The target is a CBS domain-containing protein from Thermococcus.

Target sequence: MSRDRPPKERPKLNILKLSKMPIRLVMEKNFLRLSPDDKIEKLIKELEHQTCAVVTDDDGKLLGLISIDEIINLVIPPSDYILVGLDAIKEAHFDWDRPVSDIMNPRPIILSPNDSLGYALEMMLETGIKQFPVVDKKKTVLGTFSAQSIVRILRVFVR

Starting minibinder sequence: SMSRERLREIARELWDLQADGKPEEVEELLEETVEEDPKLKDAIEQATEIAEFFLADDEEVSEEEYENQLNFLVSTFEDALQ

In silico complex, binder last:
Amino acid sequence: MSRDRPPKERPKLNILKLSKMPIRLVMEKNFLRLSPDDKIEKLIKELEHQTCAVVTDDDGKLLGLISIDEIINLVIPPSDYILVGLDAIKEAHFDWDRPVSDIMNPRPIILSPNDSLGYALEMMLETGIKQFPVVDKKKTVLGTFSAQSIVRILRVFVR
Amino acid sequence: SMSRERLREIARELWDLQADGKPEEVEELLEETVEEDPKLKDAIEQATEIAEFFLADDEEVSEEEYENQLNFLVSTFEDALQ
Repeated sequence: MSRDRPPKERPKLNILKLSKMPIRLVMEKNFLRLSPDDKIEKLIKELEHQTCAVVTDDDGKLLGLISIDEIINLVIPPSDYILVGLDAIKEAHFDWDRPVSDIMNPRPIILSPNDSLGYALEMMLETGIKQFPVVDKKKTVLGTFSAQSIVRILRVFVR
Repeated sequence: SMSRERLREIARELWDLQADGKPEEVEELLEETVEEDPKLKDAIEQATEIAEFFLADDEEVSEEEYENQLNFLVSTFEDALQ
């Protein structure tokens, strides 16, 4: 009686099928939404687990994105005075009353809800961008896709 | 608060009802889930579409892949409850 080899194990989830999944099925729908006139103070107080906020008009149309890069710029002074030491970095540049439209990226790279997960991952890798608004044909923001979205997907494999 | 075990029961029922083509019972499950925890409203609707995606090709799946698909549905609920 010969010993049968066990069949080769398949991946825990069909990677090819997963790569075809529309981004609308994995995007974060509970995203932080701001109006362009909202103050930076509100952004800081309300940003908790998200790494970005989406700025929209009253109809929910995309006006801009505030990601980690824009938030870092709040802390890092302009390069032309980095040479004046600690006194130059004191709180003189924190104007919490400024509108978020002053600091947002007004032309973020977007994803469409029917873009595949594979395409979204490729865009993330090629551009180095880690947060994307997901926007329909009418420019209405439906959600966000981020590196955190990938962690949530990967959590299935580690249990 | 809902336990992971309870969320898994909901995910299994959703998958089974979708696989059996019982749209009225899916709607009842959605309503019951929202009544149990209103934070799950968007998550249960999204999980329904995910189940439809997994079932669309009508291919049989291994027990391991079935469990991973259920875990995918559960993760959708867990994200909403954070």

All structures and binding outcomes described here are computed, and none comes from an experiment.

## Mutant 1: F54Y+Q82M

The binder's F54 lies against target M21 and hydrogen-bonds through its backbone to K17, while Q82 has no stable partner. Swapping both is predicted to weaken binding, so the starting design remains the incumbent. Y54 adds contact with K17 and M82 reaches target H49, but binder I50 leaves L25, a loss that may outweigh the gains.

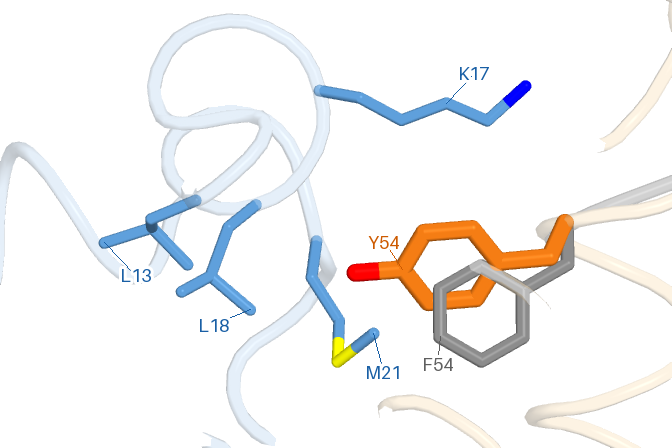
F54Y beside target K17 and M21, with the old side chain gray, the new one orange and target residues blue. Throughout, dashed lines are the polar contacts of just the one model drawn; the text goes by what most predictions agree on, which may be fewer bonds.

## Mutant 2: Q46T+E64A

Binder Q46 hydrogen-bonds to the backbone of target R24 and L25, and E64 only grazes R10 and K12. This mutant is expected to be a stronger binder and becomes the incumbent. T46 rests against L25 and hydrogen-bonds to K29, although binder F53 loses L25 and A64 makes no lasting contact. Threonine's methyl and hydroxyl plausibly suit these nonpolar and charged neighbours, but either swap could be responsible.

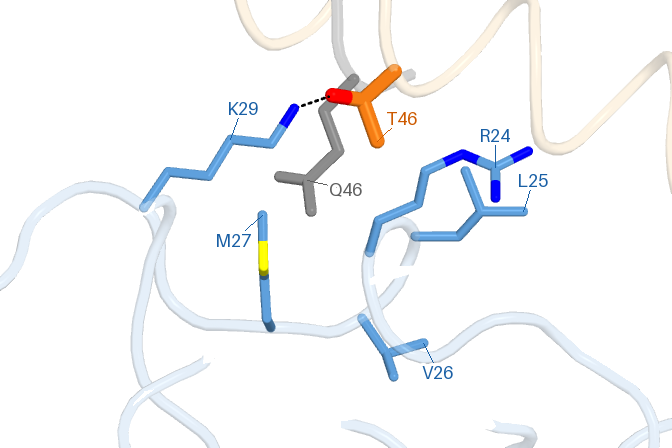
Q46T with target R24, L25 and K29.

## Mutant 3: N68F

The binder's N68 hydrogen-bonds to the backbone of target K12 and touches F157. Phenylalanine here is predicted to strengthen binding and is carried forward. The ring contacts L13, V156 and F157, and binder A64 now meets P11. Covering this hydrophobic patch appears to be worth more than the lost hydrogen bond.

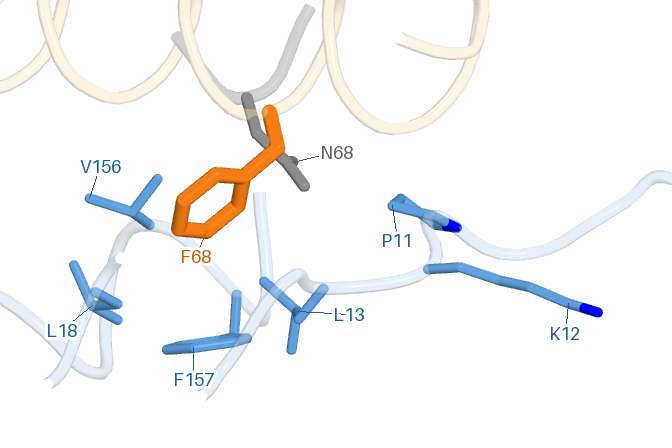
N68F among target K12, L13, V156 and F157.

## Mutant 4: R4E+L70V

Binder R4 sits near the like charge of target R159, and L70 makes no persistent contact. The pair is predicted to be advantageous, and both swaps join the incumbent. E4 forms a salt bridge with R159, which also comes close to binder N71 and, less favourably, R8. Turning repulsion into attraction is the likely explanation, though V70, still off the interface, may contribute.

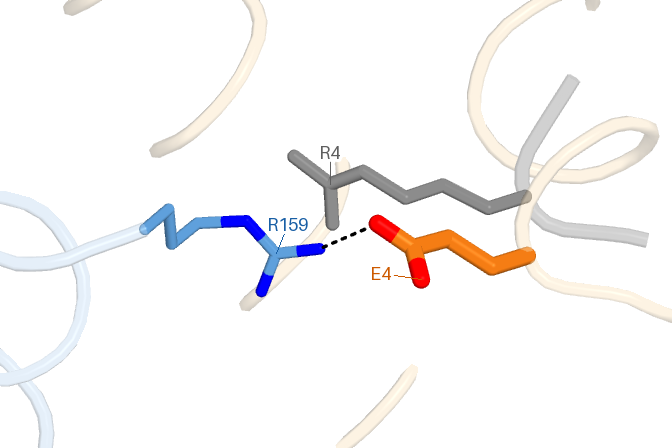
R4E with target R159.

## Mutant 5: F68L+S75N

In the incumbent, F68 contacts target L13, L18, V156 and F157, while S75 brushes V156 and R159. The mutant is expected to be a weaker binder and is set aside. L68 reaches P11 but gives up L13 and L18, while N75 hydrogen-bonds to R159 and the backbone of R152. The added polar contacts may not compensate for a smaller side chain in the hydrophobic patch.

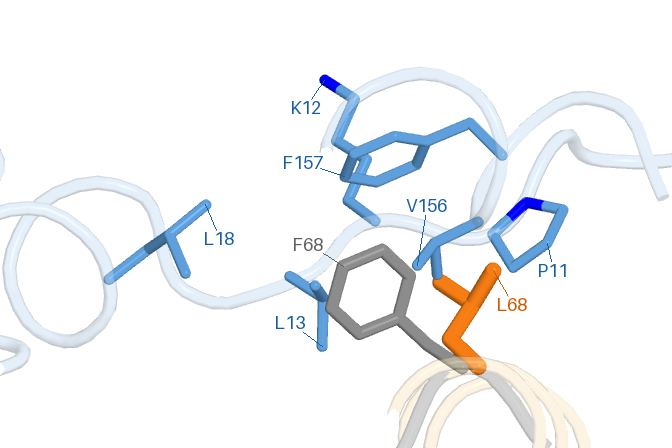
F68L among target P11, L13, L18, V156 and F157.

## Mutant 6: I50L+E78R

Binder I50 leans on target L25, and E78 forms a salt bridge with R159. Together these swaps are predicted to be severely damaging and are discarded. L50 keeps L25 and adds M21, but R78 places a positive charge beside R159, which loses its contacts with binder E4 and N71. Charge repulsion is the more probable cause.

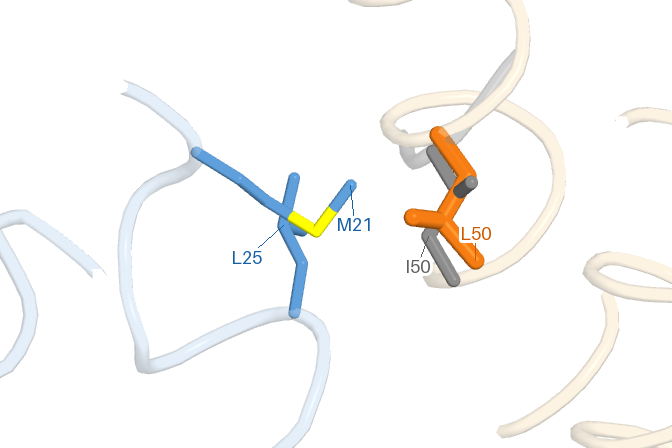
I50L with target M21 and L25.

## Mutant 7: F53Y+F72L

The binder's F53 lies across target K17, K20, M21 and P22, and F72 nestles among L18, M21, V26 and V156. Binding is predicted to weaken sharply, so the incumbent stands. Y53 keeps the old contacts and adds hydrogen bonds to the backbone of K17 and M21, whereas L72 retains only V156. Leucine probably underfills the hydrophobic site, though the tyrosine may also carry a cost.

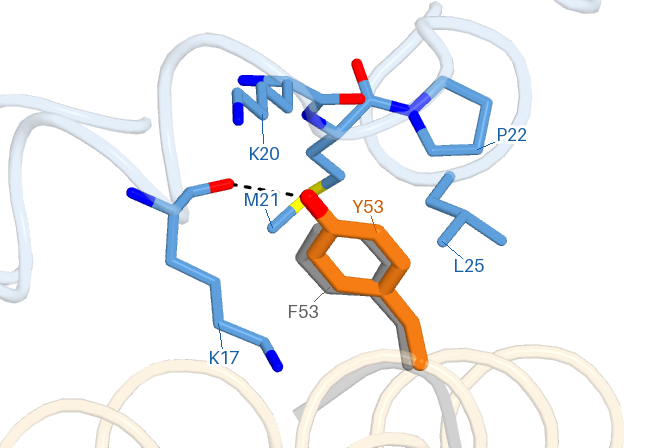
F53Y against target K17, K20, M21 and P22.

## Mutant 8: E45A

Binder E45 has no regular partner on the target. Alanine is predicted to be tolerated, with essentially no change, and is not adopted. A45 likewise makes no stable contact, suggesting that this charge matters little to the interface.

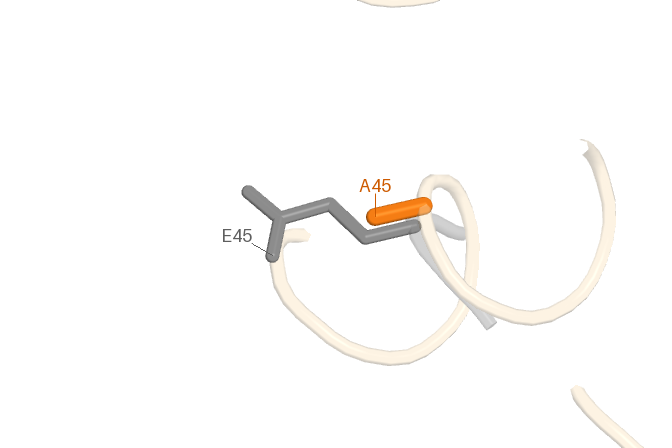
E45A, with no target residue near enough to be drawn.

## Mutant 9: F53W+F72L

These swaps again replace the binder's F53, beside target K17, K20, M21 and P22, and F72, beside L18, M21, V26 and V156. A weaker binder is expected, and the incumbent is kept. W53 extends to L25, while L72 holds M21 and V156 but loses L18 and V26. The predicted loss is smaller than in mutant 7, which differs only at position 53. Alongside L72, tryptophan therefore fares better than tyrosine, perhaps by covering more nonpolar surface.

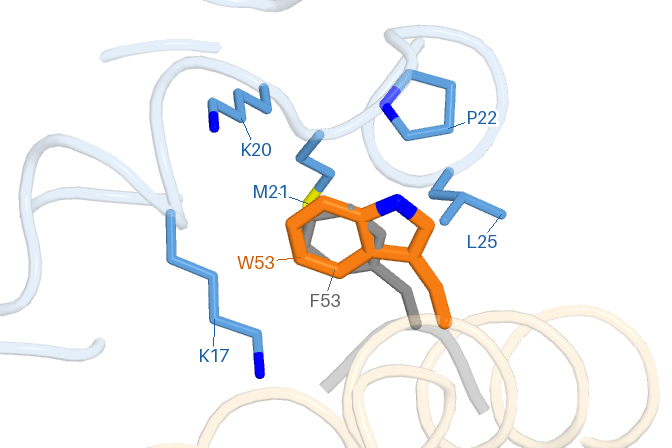
F53W against target K17, K20, M21, P22 and L25.

## Mutant 10: D57F+F72V

Binder D57 forms a salt bridge with target K17, and F72 occupies the site around L18 and V26. The combination is predicted to be damaging and is dropped. F57 lies along K17 and K20, V72 touches only V156, and the binder shifts position. Its E65 now pairs with K17, but F54 loses its backbone hydrogen bond and F68 leaves L13. Removing either the large ring or the original salt bridge could explain the result.

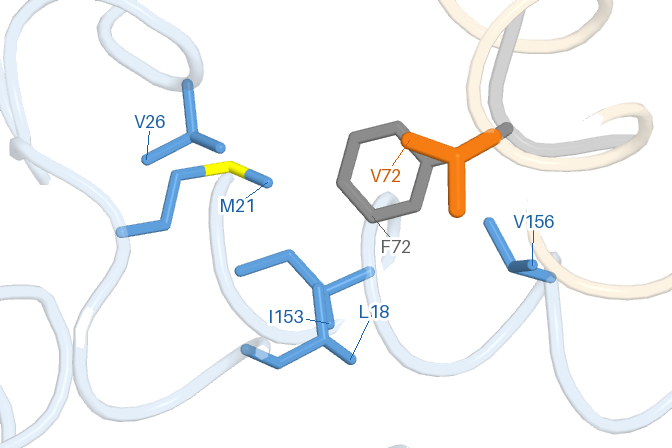
F72V among target L18, M21, V26 and V156.

## Mutant 11: L55N

The binder's L55 makes no sustained contact with the target. Asparagine is predicted to leave binding about the same, so the incumbent keeps its leucine. N55 finds no partner either, which probably explains why the change in polarity matters so little.

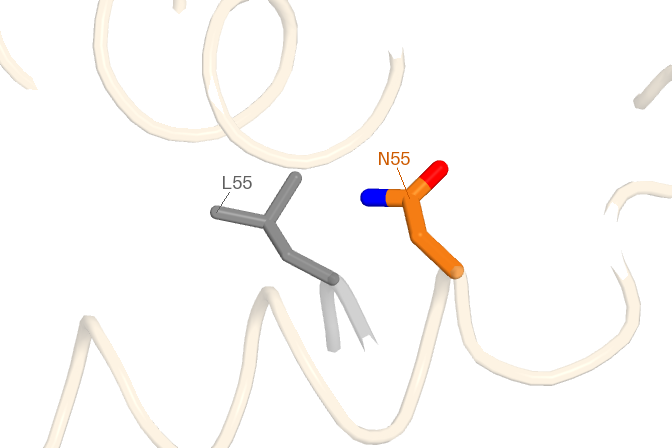
L55N, with no target residue within drawing range.

## Mutant 12: F53L+E78Y

Binder F53 covers target K17, K20, M21 and P22, while E78 pairs with R159. This mutant is expected to be a much weaker binder and is not retained. It cannot be placed reliably on the target, so its contacts are unknown. Losing an aromatic surface and a complementary charge together may be too costly.

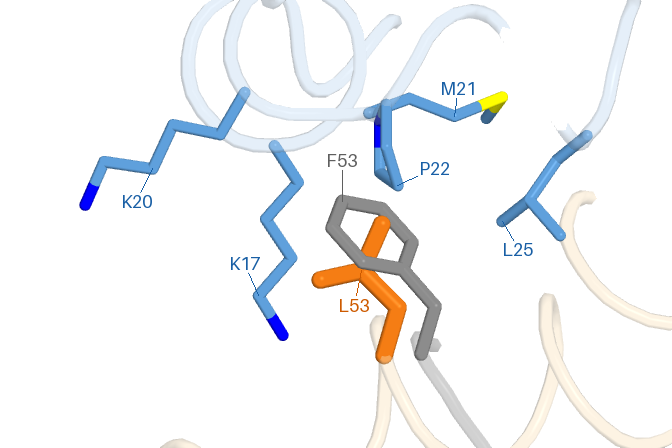
F53L with target K17, K20, M21 and P22.

## Mutant 13: F53D+S62Q

Here the binder's F53, beside target M21 and P22, changes along with S62, which only skims K12. The swaps are predicted to weaken binding greatly, leaving the incumbent in place. Again no dependable binding arrangement emerges. A short, charged aspartate would seem a poor match for M21 and P22 despite the nearby lysines, although Q62 cannot be ruled out.

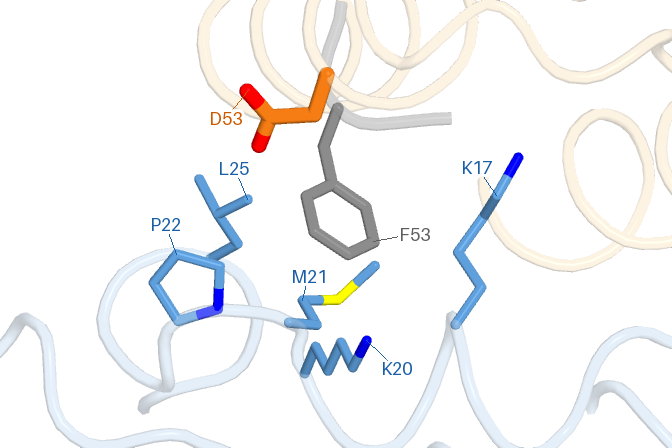
F53D laid onto the incumbent's pose, near target K17, K20, M21 and P22.

## Mutant 14: E65S+E78Q

Binder E65 touches target L13 and hydrogen-bonds to the backbone of N14, and E78 bridges to R159. Replacing both is predicted to be highly damaging, and neither swap is kept. S65 loses hold of the target, binder F68 slips off L13, and Q78 makes a hydrogen bond to R159 in place of the salt bridge. Serine is probably too short to reach the loop, and neutral glutamine may hold arginine less firmly.

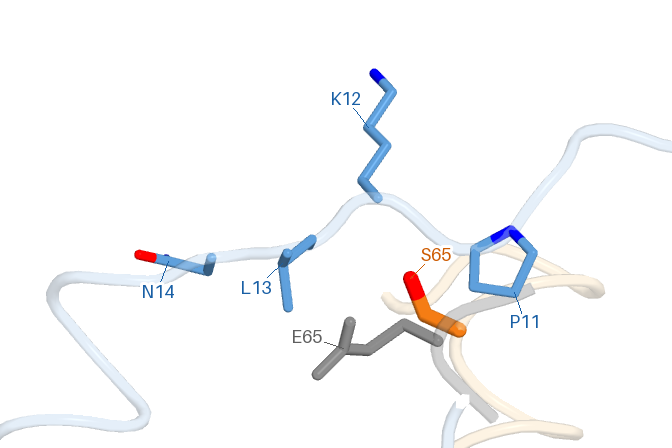
E65S beside target L13 and N14.

## Mutant 15: E65F+F72E

The binder's E65 engages target L13 and N14, while F72 contacts L18, M21, V26 and V156. A far weaker binder is expected, and the incumbent is unchanged. The modelled complex is too uncertain to assign contacts. Plausibly, F65 cannot replace the side-chain hydrogen bond, and E72 would bury a charge among hydrophobic residues.

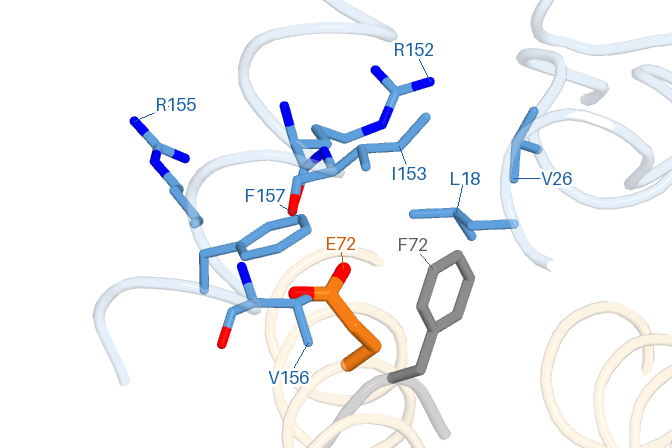
F72E laid onto the incumbent's pose, near target L18, V26, I153 and V156.

## The final design and the target's preferences

The best design is mutant 4, which carries R4E+Q46T+E64A+N68F+L70V. It is predicted to bind far more strongly than the starting design, and its interface is modelled with confidence.

Final sequence: SMSEERLREIARELWDLQADGKPEEVEELLEETVEEDPKLKDAIETATEIAEFFLADDEEVSEAEYEFQVNFLVSTFEDALQ

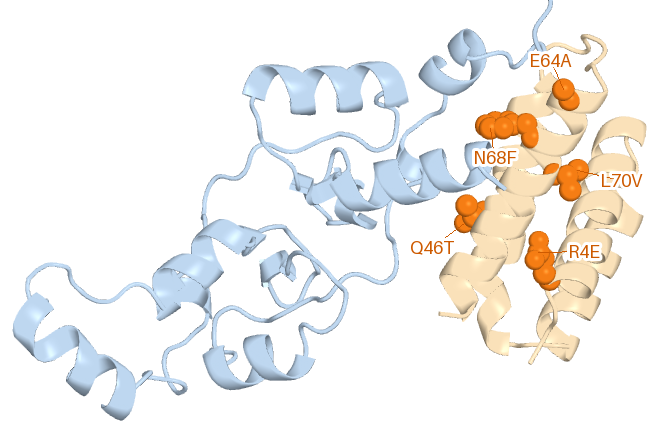
The final complex, with the target pale blue, the binder pale orange and side chains that differ from the start as orange spheres.

The predictions favour a hydrophobic core of binder phenylalanines: F68 against target L13, L18, V156 and F157, F72 against L18, M21, V26 and V156, and F53 and F54 around M21. The evidence is most direct for F68, since swaps at the other positions always came in pairs.

Around this core, the predictions favour acidic binder residues facing the target's basic ones, with E4 and E78 at R159, D57 at K17 and the untested D79 at R152. Binder T46 and I50 cover target L25, with T46 also hydrogen-bonding to K29, while E65 supplies the reach and polarity to engage the backbone of N14. Binder positions 45 and 55 appear permissive. The changes to avoid, on these predictions, are smaller or charged side chains in the aromatic core, loss of the glutamates at 65 and 78, and added positive charge near target R159.